The target was aspartyl-tRNA synthetase from Parvularculaceae.

Target sequence: MPRIRSVLYFSLTLCLYLTGAAPAAQAANSKMGTQAAAVKPEMTVRLDTPSGLPVPRLVSLKSKTTFCRAGPSFAHQVRLTYQRQGLPVMIIAETRDHWRKIRDSEGDECWTHKSKLSGAETALVLEDGLALRAKPDARAPARARLGRGVIARVEAERDGWLKVSADGRKGWARASAFWGAQAGAPLP

Starting minibinder: MIVLIFHREKDSSKVLVFDMDDDGDPTLLKEIPLKKGEKPKTVILEDGKEYPVLDTKVKTYNQ

Predicted complex (target, then binder):
């Protein structure tokens, strides 16, 4: 049932939406509708899913190029093309015939088949010059640095730190410096 | 199946030509560079056929 709606139902006839206050404030309701529309799809983890796996959950793109579609079948038009193997994405919905709705770090959503996704845990670096440290401790010496937009494999997690590797560089950094890691900050 | 996608980069644009296999996995066949400001709606390929060019978002991220 539509207990949560991005669009609100201005729909009725002319509803207009409108919020309170004033019906003539249909545009104002767009602000309130915008607030409601800004509410992301459900953040509650569900386990009663077609795959039997939690939704939402983080996965990564398996291939160098992935077509991501407006709906859950090959008949739907391609909405986005990802040209980045290993990009972390969040599965936010599933169908019984193996399609996954994914959301990326920029909040874009589209559908792809489960065969395009990997359970390998990766994370997208959000900071320029991110220090990778020898220990999960801000005082530990930096062993390497990663640039914004690098995708790293997640090897371990500890107390809000991630141990990651990319391009032969390894080390620990705060989870909040990444998008897509299960132990990281809340995802968009 | 052949799918053509317009891709705008920082200083240039191109048409990406993909072949999509039975599993829907795209394989990049070629890139067709475009002149500044050029945005074709269709392209005729070497097989003589005219293909529509989709103008949908392409995301590449740092390598």

Nothing here was measured; every structure and every effect on binding is a prediction.

Round 1 tried p.Thr56Tyr, and the prediction was that it weakened binding. Thr56, in a binder loop, had only grazed the target's Val78 and Arg79. With tyrosine there, the binder could not be placed reliably, so there were no new contacts to inspect. Perhaps the large ring was a poor fit where a compact side chain had sat.

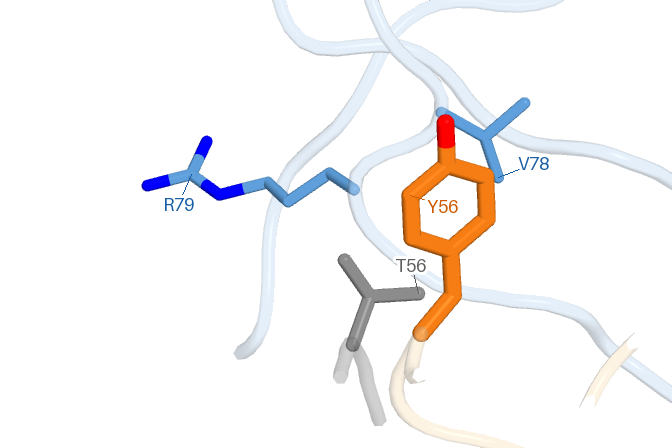
The p.Thr56Tyr change, with the old side chain in gray, the new one in orange, and target residues Val78 and Arg79 in blue. Throughout, dashed lines are the polar contacts of just the one model drawn; the text counts only contacts that most of the models share.

Carrying p.Phe18Tyr in round 2, the modelled complex appeared less stable than the baseline, still the starting design. Phe18, on the binder's second strand, had rested against the target's Thr65 and Phe67, whereas the variant's placement was uncertain. Tyrosine adds only a hydroxyl, which may have been costly to bury without a hydrogen-bonding partner.

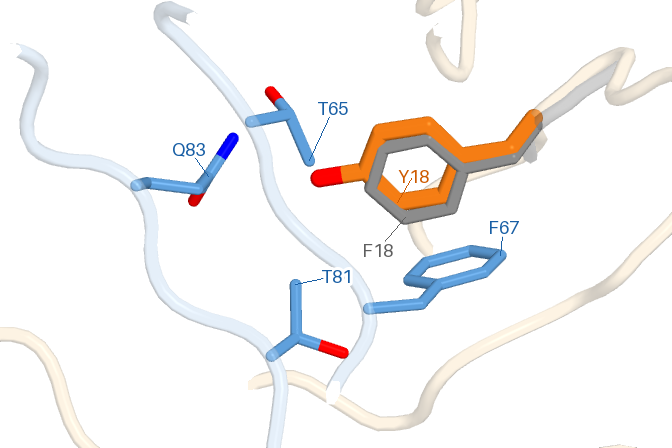
The p.Phe18Tyr variant laid onto the earlier pose, with target residues Thr65, Phe67, Thr81 and Gln83.

In round 3, the predicted affinity of p.Asp23Lys + p.Glu46Asp came out ahead of the baseline. Both changes lay in binder loops. Asp23 had made a backbone hydrogen bond to the target's Lys116, while Lys23 only brushed that residue and Phe74. Position 46 had no lasting target contact in either form. Binder residues Lys57 and Val58 also lost their packing against the target's Leu80 and Thr81, respectively. The contacts did not explain the gain, and neither change could be credited alone. Both went into the new baseline.

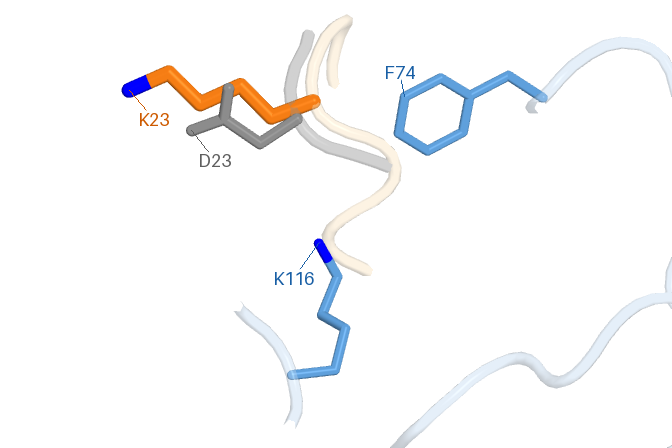
The p.Asp23Lys change with target residues Phe74 and Lys116.

Round 4's variant, p.Thr56Lys, was predicted to bind far less tightly than the baseline. Threonine's glancing contact with the target's Val78 and Arg79 gave way to an unresolved binding arrangement. A positive charge near Arg79 may have hurt, but since neutral tyrosine had also lost, a preference for a short side chain would better cover both results.

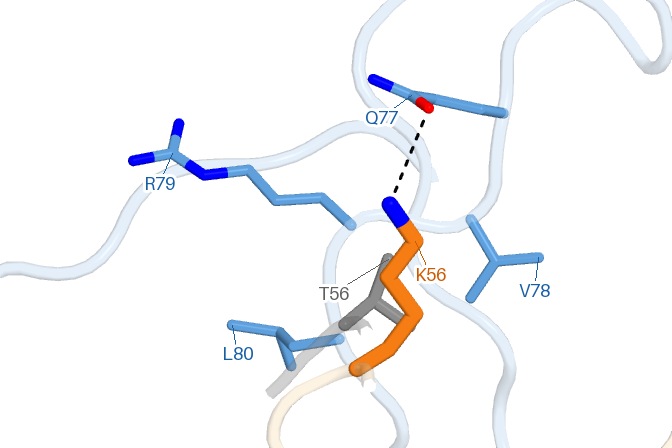
The p.Thr56Lys change with target residues Gln77, Val78, Arg79 and Leu80.

In round 5, p.Phe18Trp behaved in the predictions as a severely compromised binder. No trustworthy fit emerged to replace phenylalanine's packing against the target's Thr65 and Phe67. Together with the tyrosine result, this suggested limited room for a bigger ring.

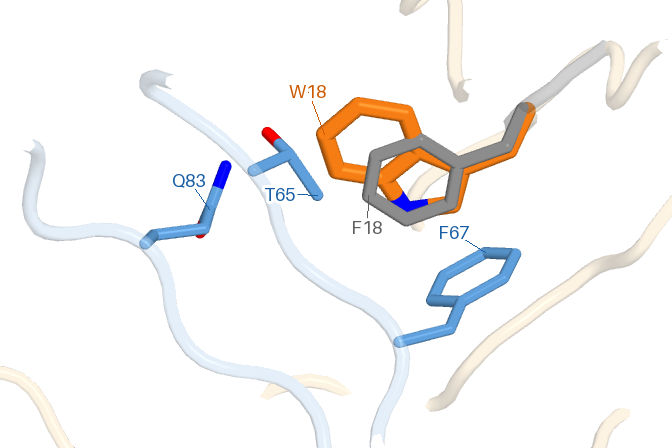
The p.Phe18Trp variant overlaid on the earlier pose, with target residues Thr65, Phe67 and Gln83.

Round 6 paired p.His7Phe + p.Lys59Leu, and the computed result was much weaker binding. His7, on the binder's first strand, had made no persistent target contact. Lys59, on its sixth, had formed backbone-to-backbone hydrogen bonds with the target's Thr81 and Gln83, lain against Tyr82 and Asp108, and made salt bridges to Asp104, Glu106 and Asp108. The variant had no dependable placement. Losing the positive charge beside that acidic cluster was a likely cause, though the two changes were not separated.

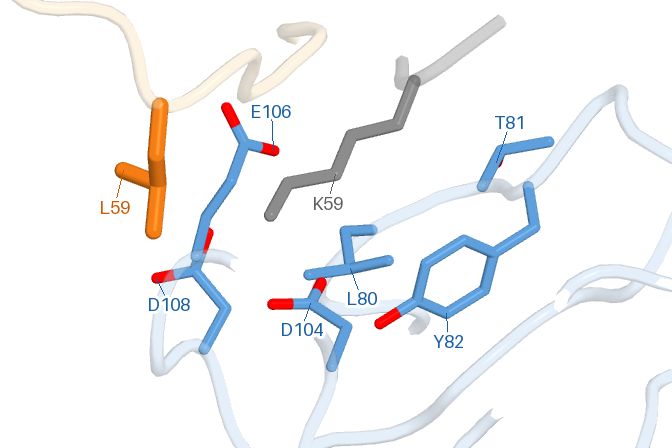
The p.Lys59Leu change laid onto the earlier pose, with target residues including Tyr82, Asp104, Glu106 and Asp108.

With p.Asp22Lys in round 7, the predicted complex looked less stable than the baseline. Neither side chain at this binder loop position held a contact with the target. Elsewhere, the binder's Lys57 and Val58 recovered their packing against the target's Leu80 and Thr81, and its Lys59 also reached Leu80. These added contacts left the setback unexplained.

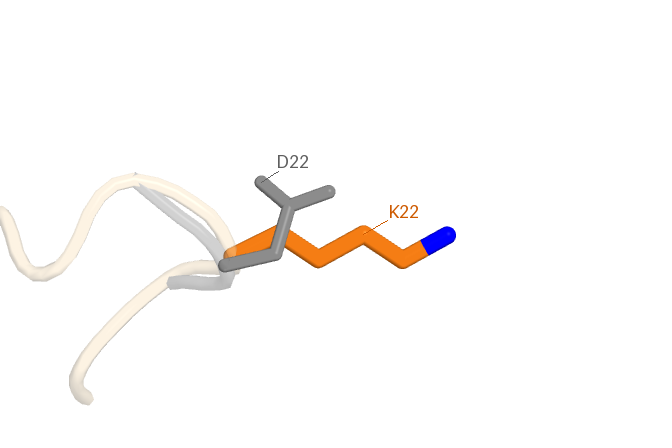
The p.Asp22Lys change, with the old binder laid onto the new pose and no target residue near enough to draw.

In round 8, the computed affinity of p.Leu28Val + p.Tyr61Asp fell far behind the baseline. Leu28, on the binder's third strand, had only skimmed the target's Gln83. The binder's loop residue Tyr61 had nestled against the target's Arg84, Leu87 and Leu124 and hydrogen-bonded to Glu106. The new complex was too uncertain to read. Aspartate would remove a broad aromatic surface and put a negative charge near Glu106, a plausible explanation, although the valine may have contributed.

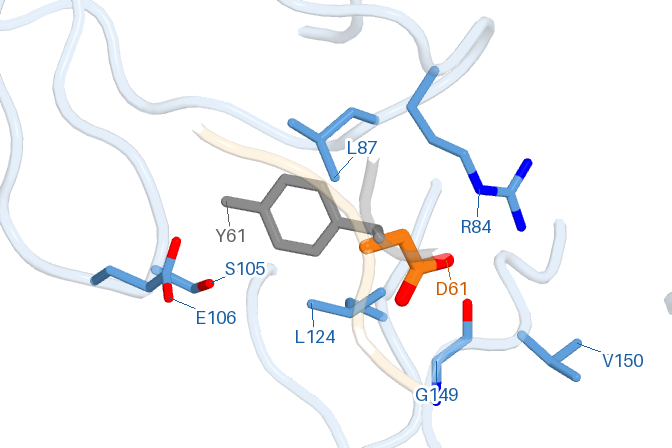
The p.Tyr61Asp change superimposed on the earlier pose, with target residues including Arg84, Leu87, Glu106 and Leu124.

Round 9's p.Pro26Glu variant was expected to hold the target far less tightly than the baseline did. Pro26, on the binder's third strand, had sat against the target's Thr65 and Phe67, and the variant found no convincing position. A charged carboxylate was probably ill suited to this largely nonpolar contact.

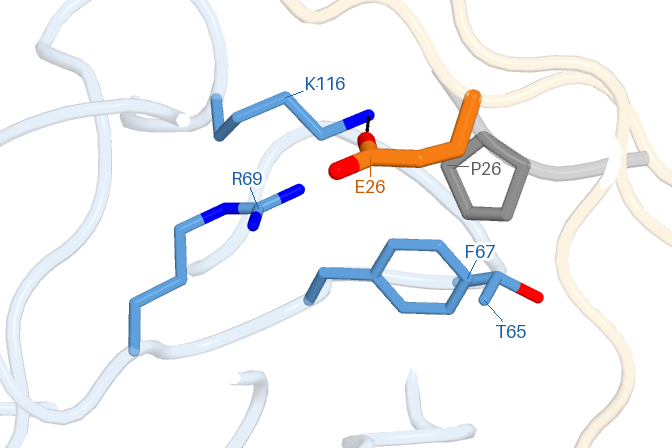
The p.Pro26Glu change with target residues Thr65, Phe67, Arg69 and Lys116.

In round 10, p.Lys59Tyr was modelled as a badly impaired binder, with no reliable bound structure. Tyrosine could in principle keep the backbone hydrogen bonds but, like leucine, could not replace the salt bridges to the target's Asp104, Glu106 and Asp108. Because this change came alone, it strengthened the case that lysine's charge mattered.

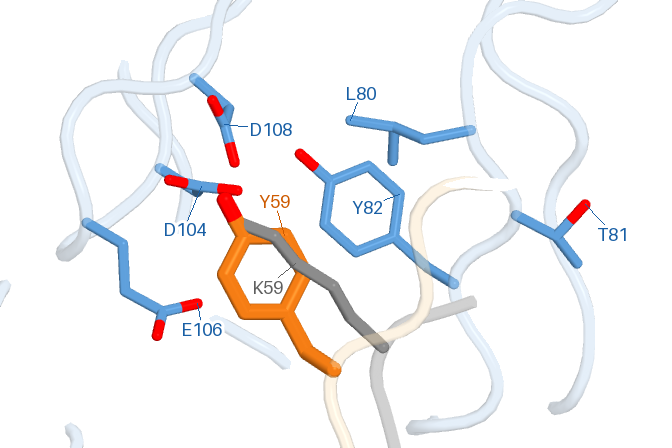
The p.Lys59Tyr variant laid onto the earlier pose, with target residues including Tyr82, Asp104, Glu106 and Asp108.

Round 11 introduced p.Lys23Pro, which was predicted to weaken binding sharply. The binder's Lys23 had made only faint contact with the target's Phe74 and Lys116, yet the proline version could not be positioned with confidence. Proline restricts the backbone and lacks an amide hydrogen, so it may have distorted the loop.

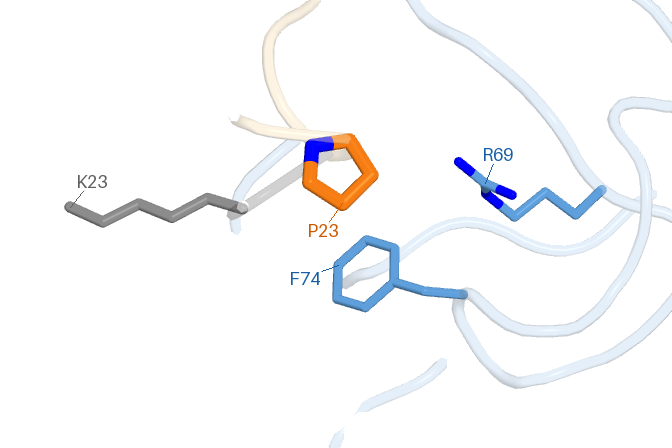
The p.Lys23Pro variant overlaid on the earlier pose, with target residues Arg69 and Phe74.

Carrying p.Met20Glu in round 12, the modelled complex appeared far more stable than the baseline. Met20, on the binder's second strand, had leaned on the target's Phe67. Glutamate kept that contact and added a salt bridge to Arg69, probably because its methylene groups could meet the ring while its charged tip reached the arginine. Binder residues Ile5, Lys57 and Val58 also gained packing against the target's Thr81, Leu80 and Gln83, respectively. The change joined the baseline.

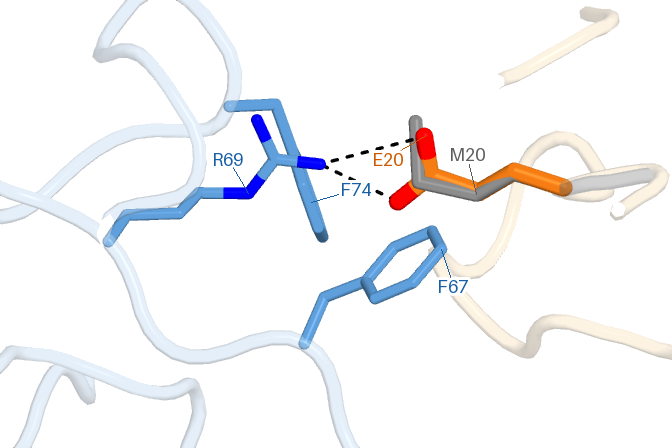
The p.Met20Glu change, with the old binder laid onto the new pose, beside target residues Phe67, Arg69 and Phe74.

In round 13, the predicted affinity of p.Val15Ile came out about even with the baseline. Neither residue at this spot on the binder's second strand engaged the target consistently, which may be why an extra carbon mattered little. Packing between the binder's Thr56 and the target's Arg69-distant Arg79 was lost without evident cost. The baseline kept valine.

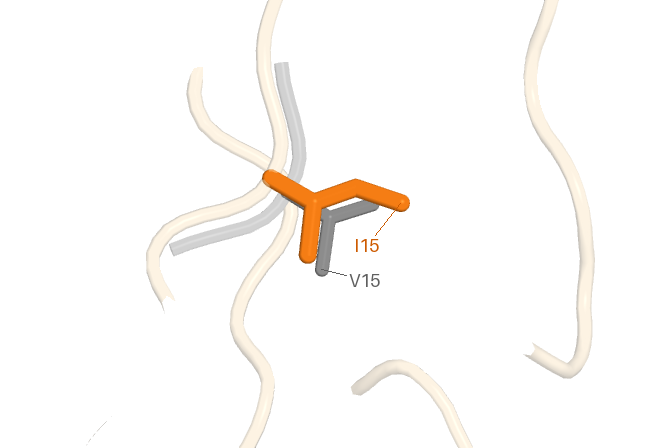
The p.Val15Ile change, with no target residue close enough to show.

Round 14's p.Phe18Leu + p.Thr60Asn variant was computed to bind far less tightly than the baseline. The binder's Phe18 had pressed against the target's Thr65 and Phe67, while its loop residue Thr60 had scarcely met Gln83 and Arg84. How the variant sat on the target was unclear. Losing the aromatic ring may have been responsible, given the earlier sensitivity of position 18, but a role for asparagine could not be excluded.

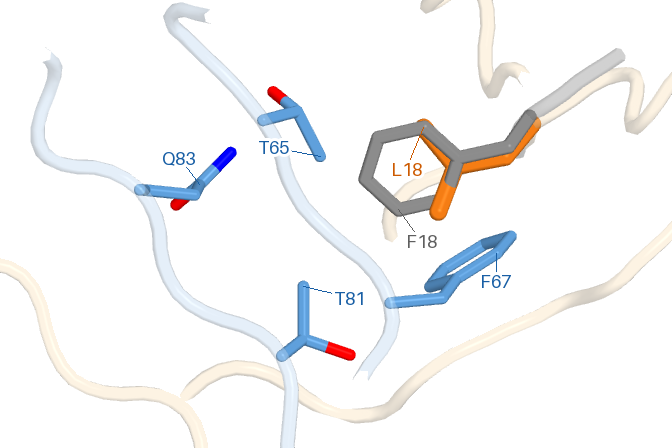
The p.Phe18Leu change with target residues Thr65, Phe67, Thr81 and Gln83.

In round 15, p.Pro26Val behaved in the predictions as an improved binder. Valine preserved proline's contacts with the target's Thr65 and Phe67, although the binder's Ile5 lost its packing against Thr81. Unlike the glutamate tried here, valine is nonpolar, and it generally suits a strand better than proline does. That may explain a gain that the contacts alone did not, and the change was kept.

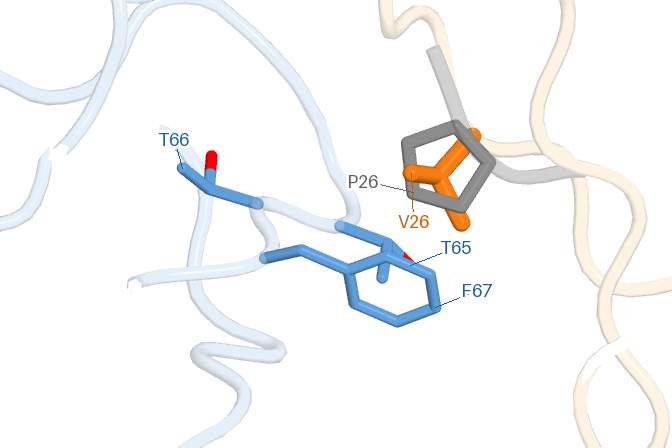
The p.Pro26Val change with target residues Thr65, Thr66 and Phe67.

The best design overall carried p.Met20Glu + p.Asp23Lys + p.Pro26Val + p.Glu46Asp. It was predicted to bind far better than the starting design, with a confidently modelled interface.

Its sequence: MIVLIFHREKDSSKVLVFDEDDKGDVTLLKEIPLKKGEKPKTVILDDGKEYPVLDTKVKTYNQ

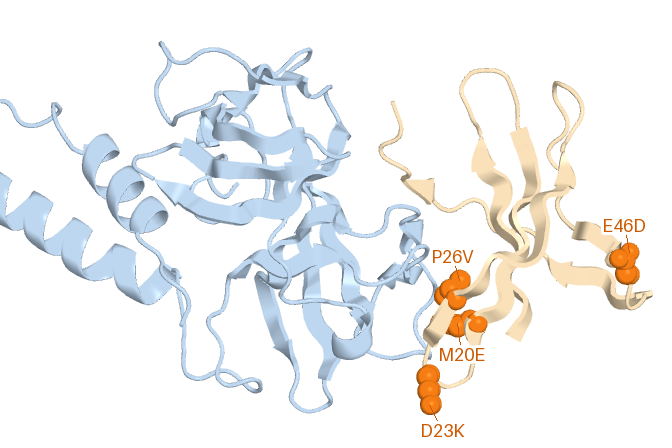
The whole final complex, with the target in pale blue, the binder in pale orange, and side chains that differ from the start as orange spheres.

Against this target, the predictions favored nonpolar cover for its Phe67, supplied by the binder's Val3, Ile5, Phe18 and Val26, with the last two also meeting Thr65. Phenylalanine was the best residue tried at position 18, and a small, strand-friendly hydrophobe at 26. Beside that patch, they favored acids facing the target's basic residues: Glu20 paired with Arg69, and Asp25, never varied, with Lys116.

They also favored keeping the binder's sixth strand hydrogen-bonded to the target's backbone at Thr81 and Gln83, with positive side chains facing the acidic cluster: Lys57 toward Asp108, and Lys59 toward Asp104, Glu106 and Asp108. Just beyond, the binder's Tyr61 offered a ring to the target's Tyr82, Arg84, Leu87 and Leu124, and a hydrogen bond to Glu106.

The binder changes to avoid, by these predictions, were larger rings at 18, lysine at 22, proline at 23, glutamate at 26, long or bulky residues at 56 and loss of the charge at 59. Removing the ring at 18 or 61 also looked risky, though each was tried only alongside another change.